Side-chain swaps in a nanobody against a Rossmann-fold oxidoreductase

The target is an NAD-binding Rossmann-fold protein of the oxidoreductase family from Bacillota, possibly a single domain of it.

Target sequence: MERKIRWGLLGSGSIVDRWICGAKQLNDVEIVAVSSRTIESAQKMAQKHDIPLALEYEALLKRTDIDVVYIPVPHPAHKKMAIMAMEHGKSVLVEKPACVNEGELIEVLECAQNNNVFFMYKIFSDDEQDKVIIK

Starting nanobody, numbered sequentially along the chain: QVQLQESGGGLVQPGGSLRLSCAASGRTSGTLAESWFRQAPGKEREFVAVAVRVGGGTFYADSVQGRFTVSRDDAKNTVYLQMNSLKPEDTAVYYCAILRLDDNGKFQDYWGQGTQVTVSA

The predicted pose of the binder on its target:
């Protein structure tokens, strides 16, 4: 049985708009829900892109029809968001630097391993490094 | 079941170029990312490059940044690794891998059998 990858979005803004446009060009991707700091921002994003659900963060993570979440925000709380998502069995893609030090990255990767999910992130630095860590 | 077949490896002189191909067949829907890894004799397998399907990002190990380019041909279900300015330290078996959603809703890694790249004078 072939399945679509079912995404939840944990944020709003122009980087999320661009991400959604790319995702809609793929045949095997479905965007199930969006969440943001406010329900109003989530509702606006959902209406703009015809996303079925606008939910608060935890309500989105409790859904059983979401496989992976996208976290676009370079926010101090993104490590906590990633760990919470993985503890609900969701795989995670983080667009901006997820962790500020090696210890935080190790914690996130152990969480991914313990929950049999993947964690993927991109790090920008002054020497133009990009990194993707899978699992 | 998905099957991956790498090709394009070989012997090349330092400074030369090779293009690796990885053709995917079988059940390919639900693929999140296609990647290249390599393993030199006596070393651990290391990340080389990845193309993320959603969002279109490509990412590279520091050691190959600016020399290698990953790309894909959706019509052929094939991912490529263009390797330029090859160095002896690039000598390794190169593996194609995909991260794909299985029938149980879990992401799994699927690997090809590898293709040898040798860079020597």

All structures and changes in binding here are computed predictions, and none was measured.

Q: The starting nanobody is the first reference. Round 1 changes valine 52 to tyrosine in CDR2 and aspartate 103 to tyrosine in CDR3. Val52 rests against the target's Met120, while Asp103 only grazes the target's Arg3. What do the two tyrosines do?

A: Predicted binding is essentially unchanged, so neither is kept. Tyr52 spreads over the target's Leu93, Met120, Tyr121 and Lys122 and hydrogen-bonds to the Tyr121 backbone, while Tyr103 stays at the fringe. The binder's Phe59 loses the target's Lys122, so the new ring may partly be taking over surface that was already covered.

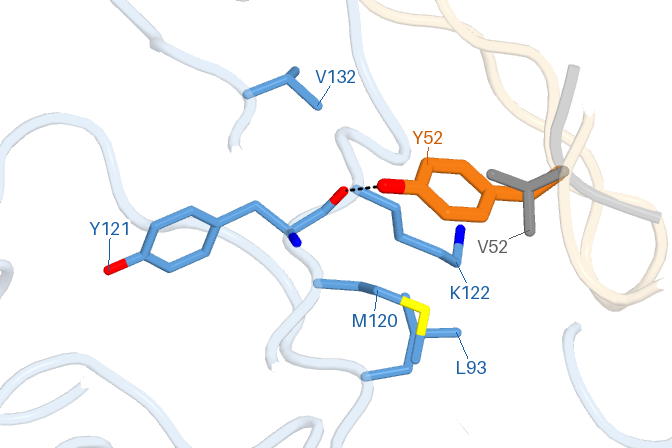
Valine 52 to tyrosine near the target's Leu93, Met120, Tyr121 and Lys122, with the old side chain gray, the new one orange and target residues blue, as in all close-ups. The close-ups each come from a single predicted structure, whose polar contacts are dashed; the text goes by what most predictions agree on, which may be fewer bonds.

Q: Round 2 swaps leucine 99 to phenylalanine in CDR3. Leu99 lies against the target's Phe118 and Ile134. How does a ring fare on this hydrophobic patch?

A: The swap is predicted to be harmless but no help, and Leu99 stays. Phe99 meets the same partners, while small gains and losses appear elsewhere. Leucine probably already supplies the nonpolar surface this spot can use.

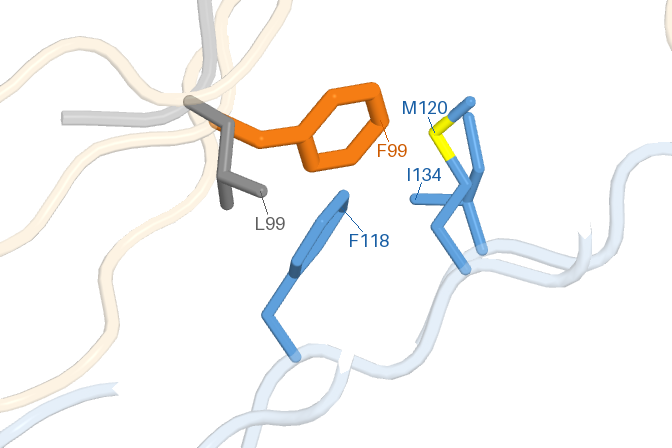
Leucine 99 to phenylalanine, with the target's Phe118, Met120 and Ile134.

Q: Round 3 takes glycine 30 to asparagine in CDR1. Gly30 hydrogen-bonds through its backbone to the target's Asp28. What comes of adding a side chain?

A: There is no real change in predicted binding, and the reference stands. Asn30 keeps the bond to Asp28, adds one to the backbone of the target's Arg3 and touches its Ile5, while the binder's Ser29 slips off the target's Glu2. A new hydrogen bond often just replaces one to water, which may be why nothing is gained.

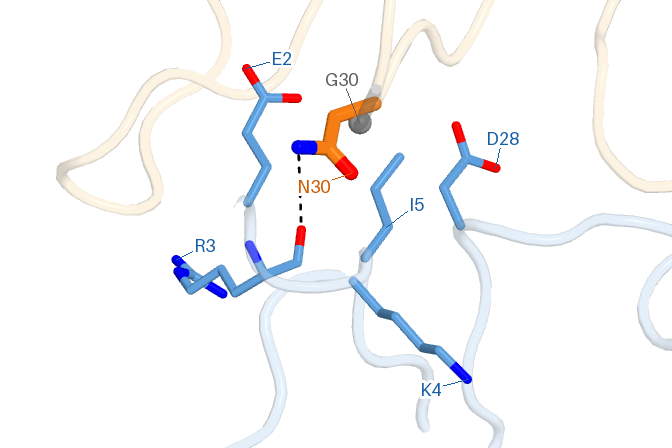
Glycine 30 to asparagine, with the target's Glu2, Arg3, Ile5 and Asp28.

Q: In round 4 the swap is threonine 31 to leucine, also in CDR1. Thr31 makes only glancing contact with the target's Ile5 and Asp28. What happens with a larger, greasier residue?

A: Predicted binding is weaker, and the swap is dropped. Leu31 gets no closer to those residues, and the nanobody shifts on the target. The contacts do not explain the loss, though the small, branched threonine may help shape the loop.

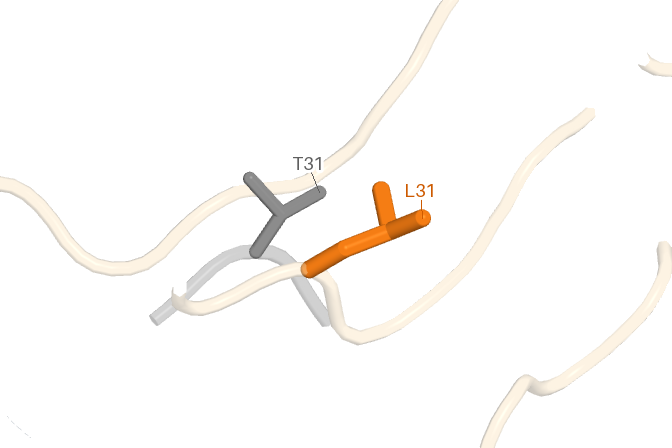
Threonine 31 to leucine, with no target residue near enough to be drawn.

Q: Round 5 tries threonine 31 to aspartate, at the same spot on the edge of the target's Ile5 and Asp28. What does a negative charge do?

A: It brings a large predicted loss, so Thr31 remains. The model no longer places the nanobody reliably, which leaves no new contacts to read. Repulsion from Asp28 could contribute, but uncharged leucine also lost ground, so the shared cause may be the removal of threonine itself.

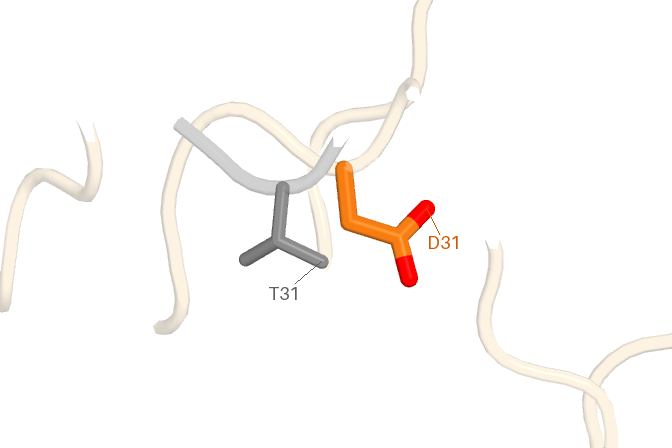
Threonine 31 to aspartate, with no target residue close enough to appear.

Q: Round 6 changes alanine 33 to phenylalanine in CDR1. Ala33 just brushes the target's Met120. How does the extra bulk play out?

A: The swap is computed to be neutral and is not carried forward. Phe33 settles against Phe118 and Met120 on the target's strands. There appears to be room for a ring, but these contacts do not explain why filling it earns nothing.

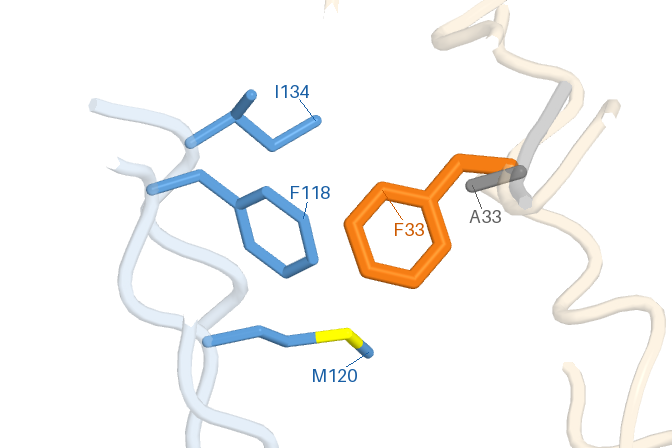
Alanine 33 to phenylalanine, with the target's Phe118, Met120 and Ile134.

Q: Round 7 swaps valine 50 to glycine in CDR2. Val50 sits against the target's Val132. What follows when the side chain is removed?

A: This is predicted to be harmless, though with no gain the reference keeps valine. Gly50 has no lasting contact with the target, and the binder's Phe59 picks up the target's Lys131. The valine-to-valine contact seems dispensable, perhaps because Phe59 also covers Val132.

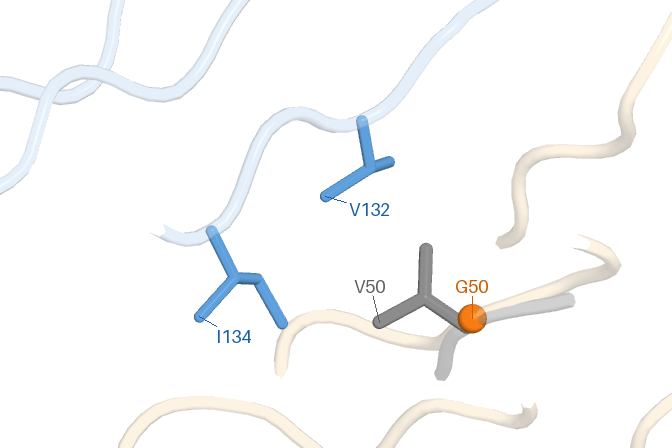
Valine 50 to glycine, with the target's Val132 and Ile134.

Q: Round 8 pairs threonine 31 to aspartate with glycine 55 to aspartate in CDR2. Thr31 skims the target's Ile5 and Asp28, and Gly55 skims Trp19 on a target helix. How does the pair do?

A: The pair is computed to be unfavorable, and both swaps are discarded. The binding geometry is too uncertain to interpret. Asp31 was already predicted to be harmful alone and could account for the loss. The drop is smaller than in round 5, but with both models unreliable that is poor evidence in favor of Asp55.

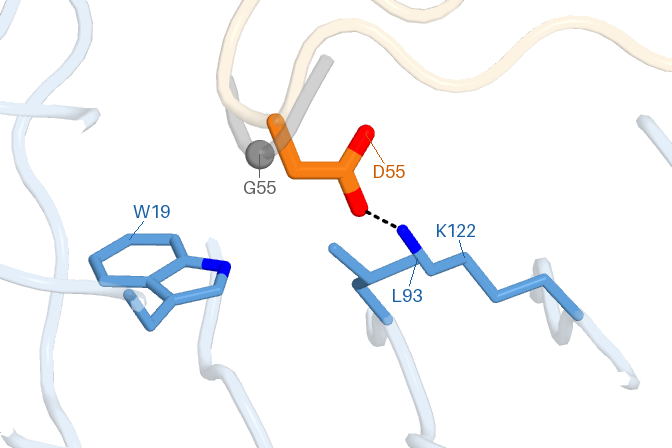
Glycine 55 to aspartate, with the target's Trp19, Leu93 and Lys122.

Q: Round 9 combines phenylalanine 59 to glutamate in CDR2 with leucine 101 to tryptophan in CDR3. Phe59 lies across the target's Lys122, Asp130 and Val132, and Leu101 meets its Arg3, Ile5 and Asp67. What is the result?

A: Predicted binding is much weaker, and the reference is unchanged. No dependable arrangement of the complex emerges. Glutamate gives up a flat nonpolar face and may put a negative charge near Asp130, while tryptophan may be too bulky for the place leucine occupies. Either swap, or both, could be responsible.

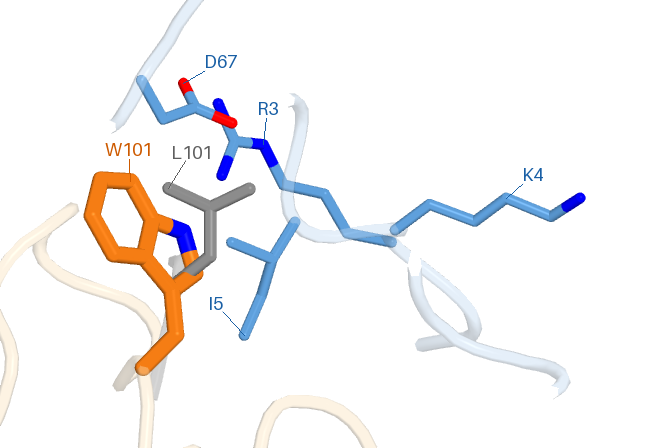
Leucine 101 to tryptophan, with the target's Arg3, Lys4, Ile5 and Asp67.

Q: Round 10 takes arginine 53 to glutamine in CDR2. Arg53 has only faint contact with the target's Leu26 and Asp28. Does its charge matter?

A: The swap is predicted to be harmful, so Arg53 stays. The nanobody's position becomes uncertain. Charges attract without close contact, so a pull between arginine and the target's Asp28 may be what is lost, although glutamine is also shorter.

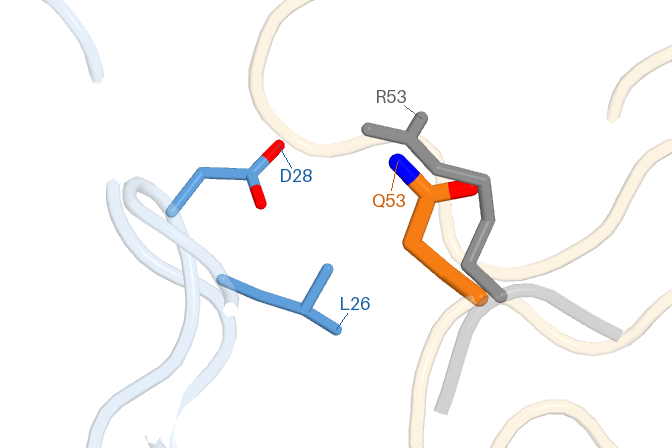
Arginine 53 to glutamine, with the target's Leu26 and Asp28.

Q: Round 11 swaps phenylalanine 59 to tryptophan, where the old ring covers the target's Lys122, Asp130 and Val132. What does a broader ring do?

A: Predicted binding is stronger, and this design becomes the reference. Trp59 keeps Lys122 and Asp130 but lets go of Val132, so new partners do not explain the gain. The indole may offer a better face for the lysine's long chain and positive charge, which would also fit the loss in round 9, when the ring was removed.

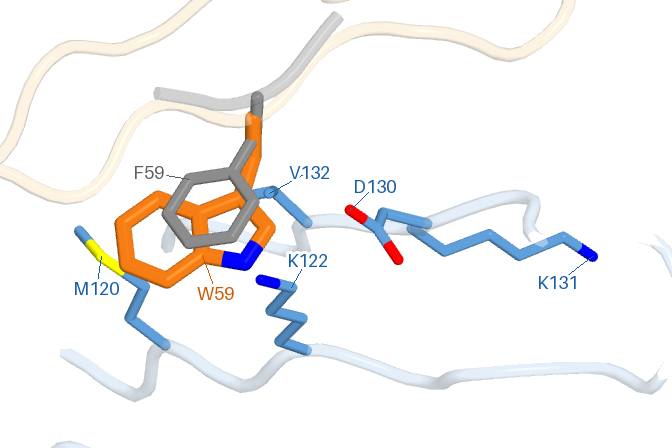
Phenylalanine 59 to tryptophan, with the target's Met120, Lys122, Asp130 and Val132.

Q: Round 12 makes the swaps serine 29 to tryptophan in CDR1 and leucine 99 to tryptophan in CDR3. Ser29 hydrogen-bonds to the target's Glu2, and in this reference Leu99 contacts the target's Phe118. How do these rings fare?

A: Together they leave predicted binding about level, and neither is retained. Trp29 trades the hydrogen bond for contact with the target's Glu2 and Arg3, and Trp99 extends to its Ile134 and Lys135. The binder's Arg53 forms a salt bridge with the target's Asp28, but Trp59 loses the target's Asp130. Gains and losses may cancel, and as in round 2, a ring at position 99 shows no advantage.

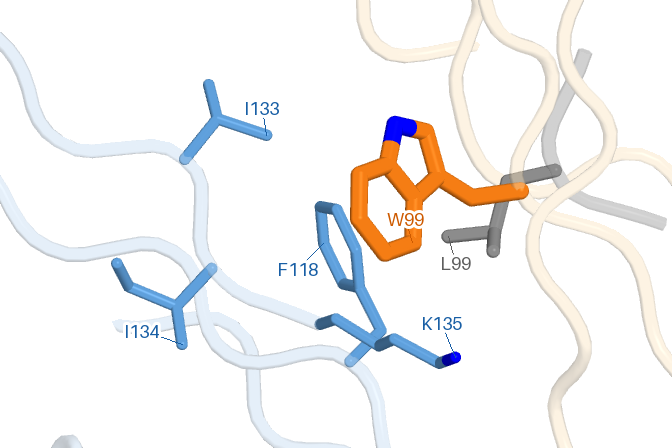
Leucine 99 to tryptophan, with the target's Phe118, Ile134 and Lys135.

Q: Round 13 changes aspartate 102 to asparagine in CDR3. Asp102 is at the very edge of the target's Arg3. What is the effect of neutralizing it?

A: The predicted effect is negligible, so the reference holds. Asn102 is just as marginal a neighbor to Arg3. Unlike the charge at position 53, this one seems to contribute little.

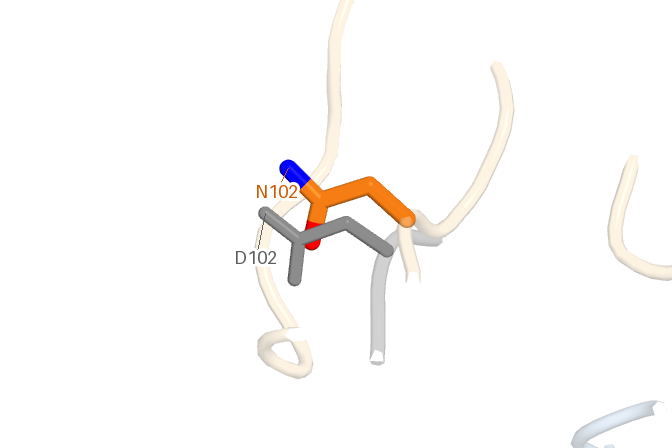
Aspartate 102 to asparagine, with no target residue near enough to be shown.

Q: Round 14 joins valine 52 to leucine in CDR2 with aspartate 109 to tyrosine in CDR3. Val52 touches the target's Met120, and Asp109 only just reaches its Lys135. What do they do together?

A: They give a predicted gain, and both enter the reference. Leu52 contacts the target's Leu93 as well as Met120, Tyr109 lies against its Ile134, and the binder's Trp59 gains the target's Met120 and Tyr121. Fuller nonpolar coverage is a plausible reason, but neither swap can be credited alone. Tyr52 also reached Leu93 in round 1 without a net benefit, so that contact is no guarantee.

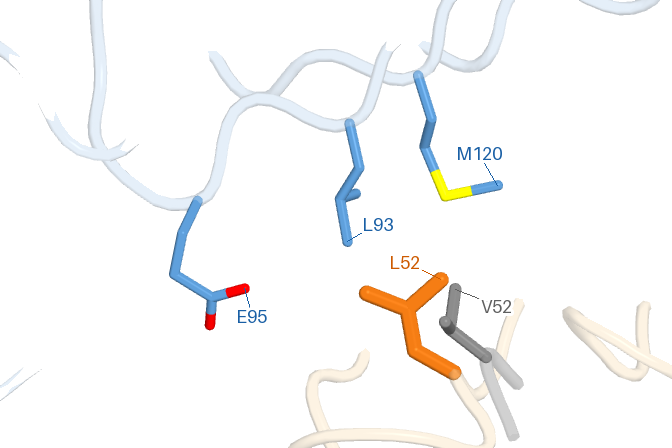
Valine 52 to leucine, with the target's Leu93, Glu95 and Met120.

Q: Round 15 swaps leucine 32 to isoleucine in CDR1. Leu32 nestles against the target's Trp7 and Phe118. Does moving the branch of the side chain make a difference?

A: The swap is predicted to be helpful and is kept. Ile32 holds both partners and adds Val68 on another target strand, although the binder's Ser29 leaves the target's Glu2 and Leu52 leaves the target's Met120. Since the two residues are the same size and similarly nonpolar, a better fit of shape is the likely cause.

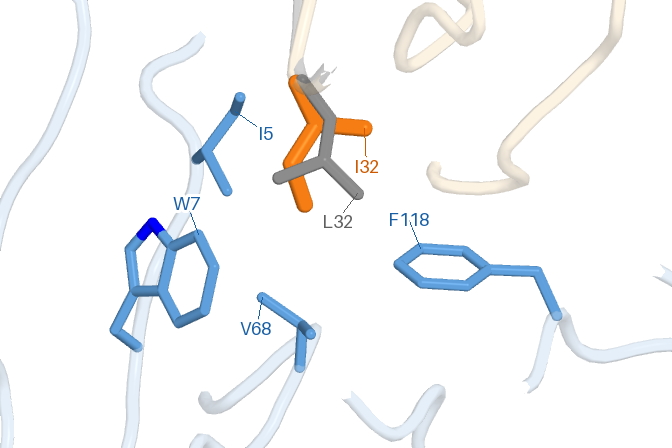
Leucine 32 to isoleucine, with the target's Ile5, Trp7, Val68 and Phe118.

Q: Which design comes out best overall?

A: It is the round 15 design, which carries phenylalanine 59 to tryptophan, valine 52 to leucine, aspartate 109 to tyrosine and leucine 32 to isoleucine. Its predicted binding is much stronger than that of the start, though confidence in the modelled interface is only moderate.

Final sequence: QVQLQESGGGLVQPGGSLRLSCAASGRTSGTIAESWFRQAPGKEREFVAVALRVGGGTWYADSVQGRFTVSRDDAKNTVYLQMNSLKPEDTAVYYCAILRLDDNGKFQYYWGQGTQVTVSA

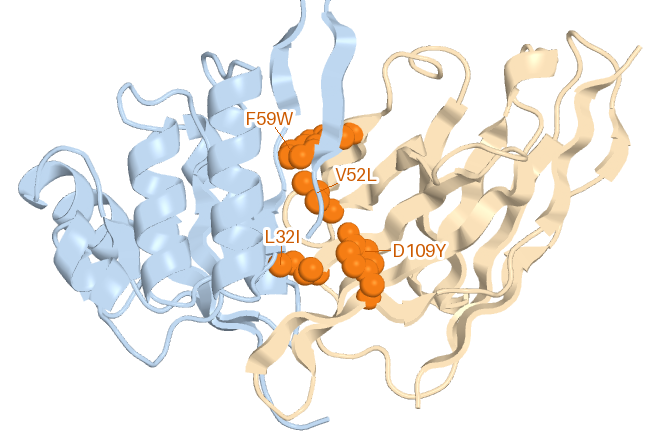
The whole final complex, with the target pale blue, the binder pale orange and side chains that differ from the start as orange spheres.

Q: What does this target want from a binder?

A: The predictions favor well-fitted nonpolar side chains across the target's strands. The clearest cases are isoleucine at binder position 32, against the target's Trp7, Val68 and Phe118, and tryptophan at 59, which ends up spanning the target's Leu93 to Glu95, Met120 to Lys122 and Val132. Leu52 and Tyr109 are favored as a pair, facing the target's Leu93 and Ile134 respectively.

The binder's Val54 against the target's Trp19 and Ala23, Leu99 against Phe118, Leu101 against Ile5, and Phe107 against Ile5, Ser91 and Phe118 carry much of the remaining modelled interface. Of these, Val54 and Phe107 were never varied.

Near the target's Asp28, the predictions favor keeping the binder's Thr31 and Arg53, despite their light contacts. They argue against leucine or aspartate at 31, glutamine at 53, and the combination of Glu59 with Trp101. Larger side chains at 29, 30, 33, 99 and 103 bring no predicted benefit in the designs tried, so added contact alone is a poor reason to choose a swap.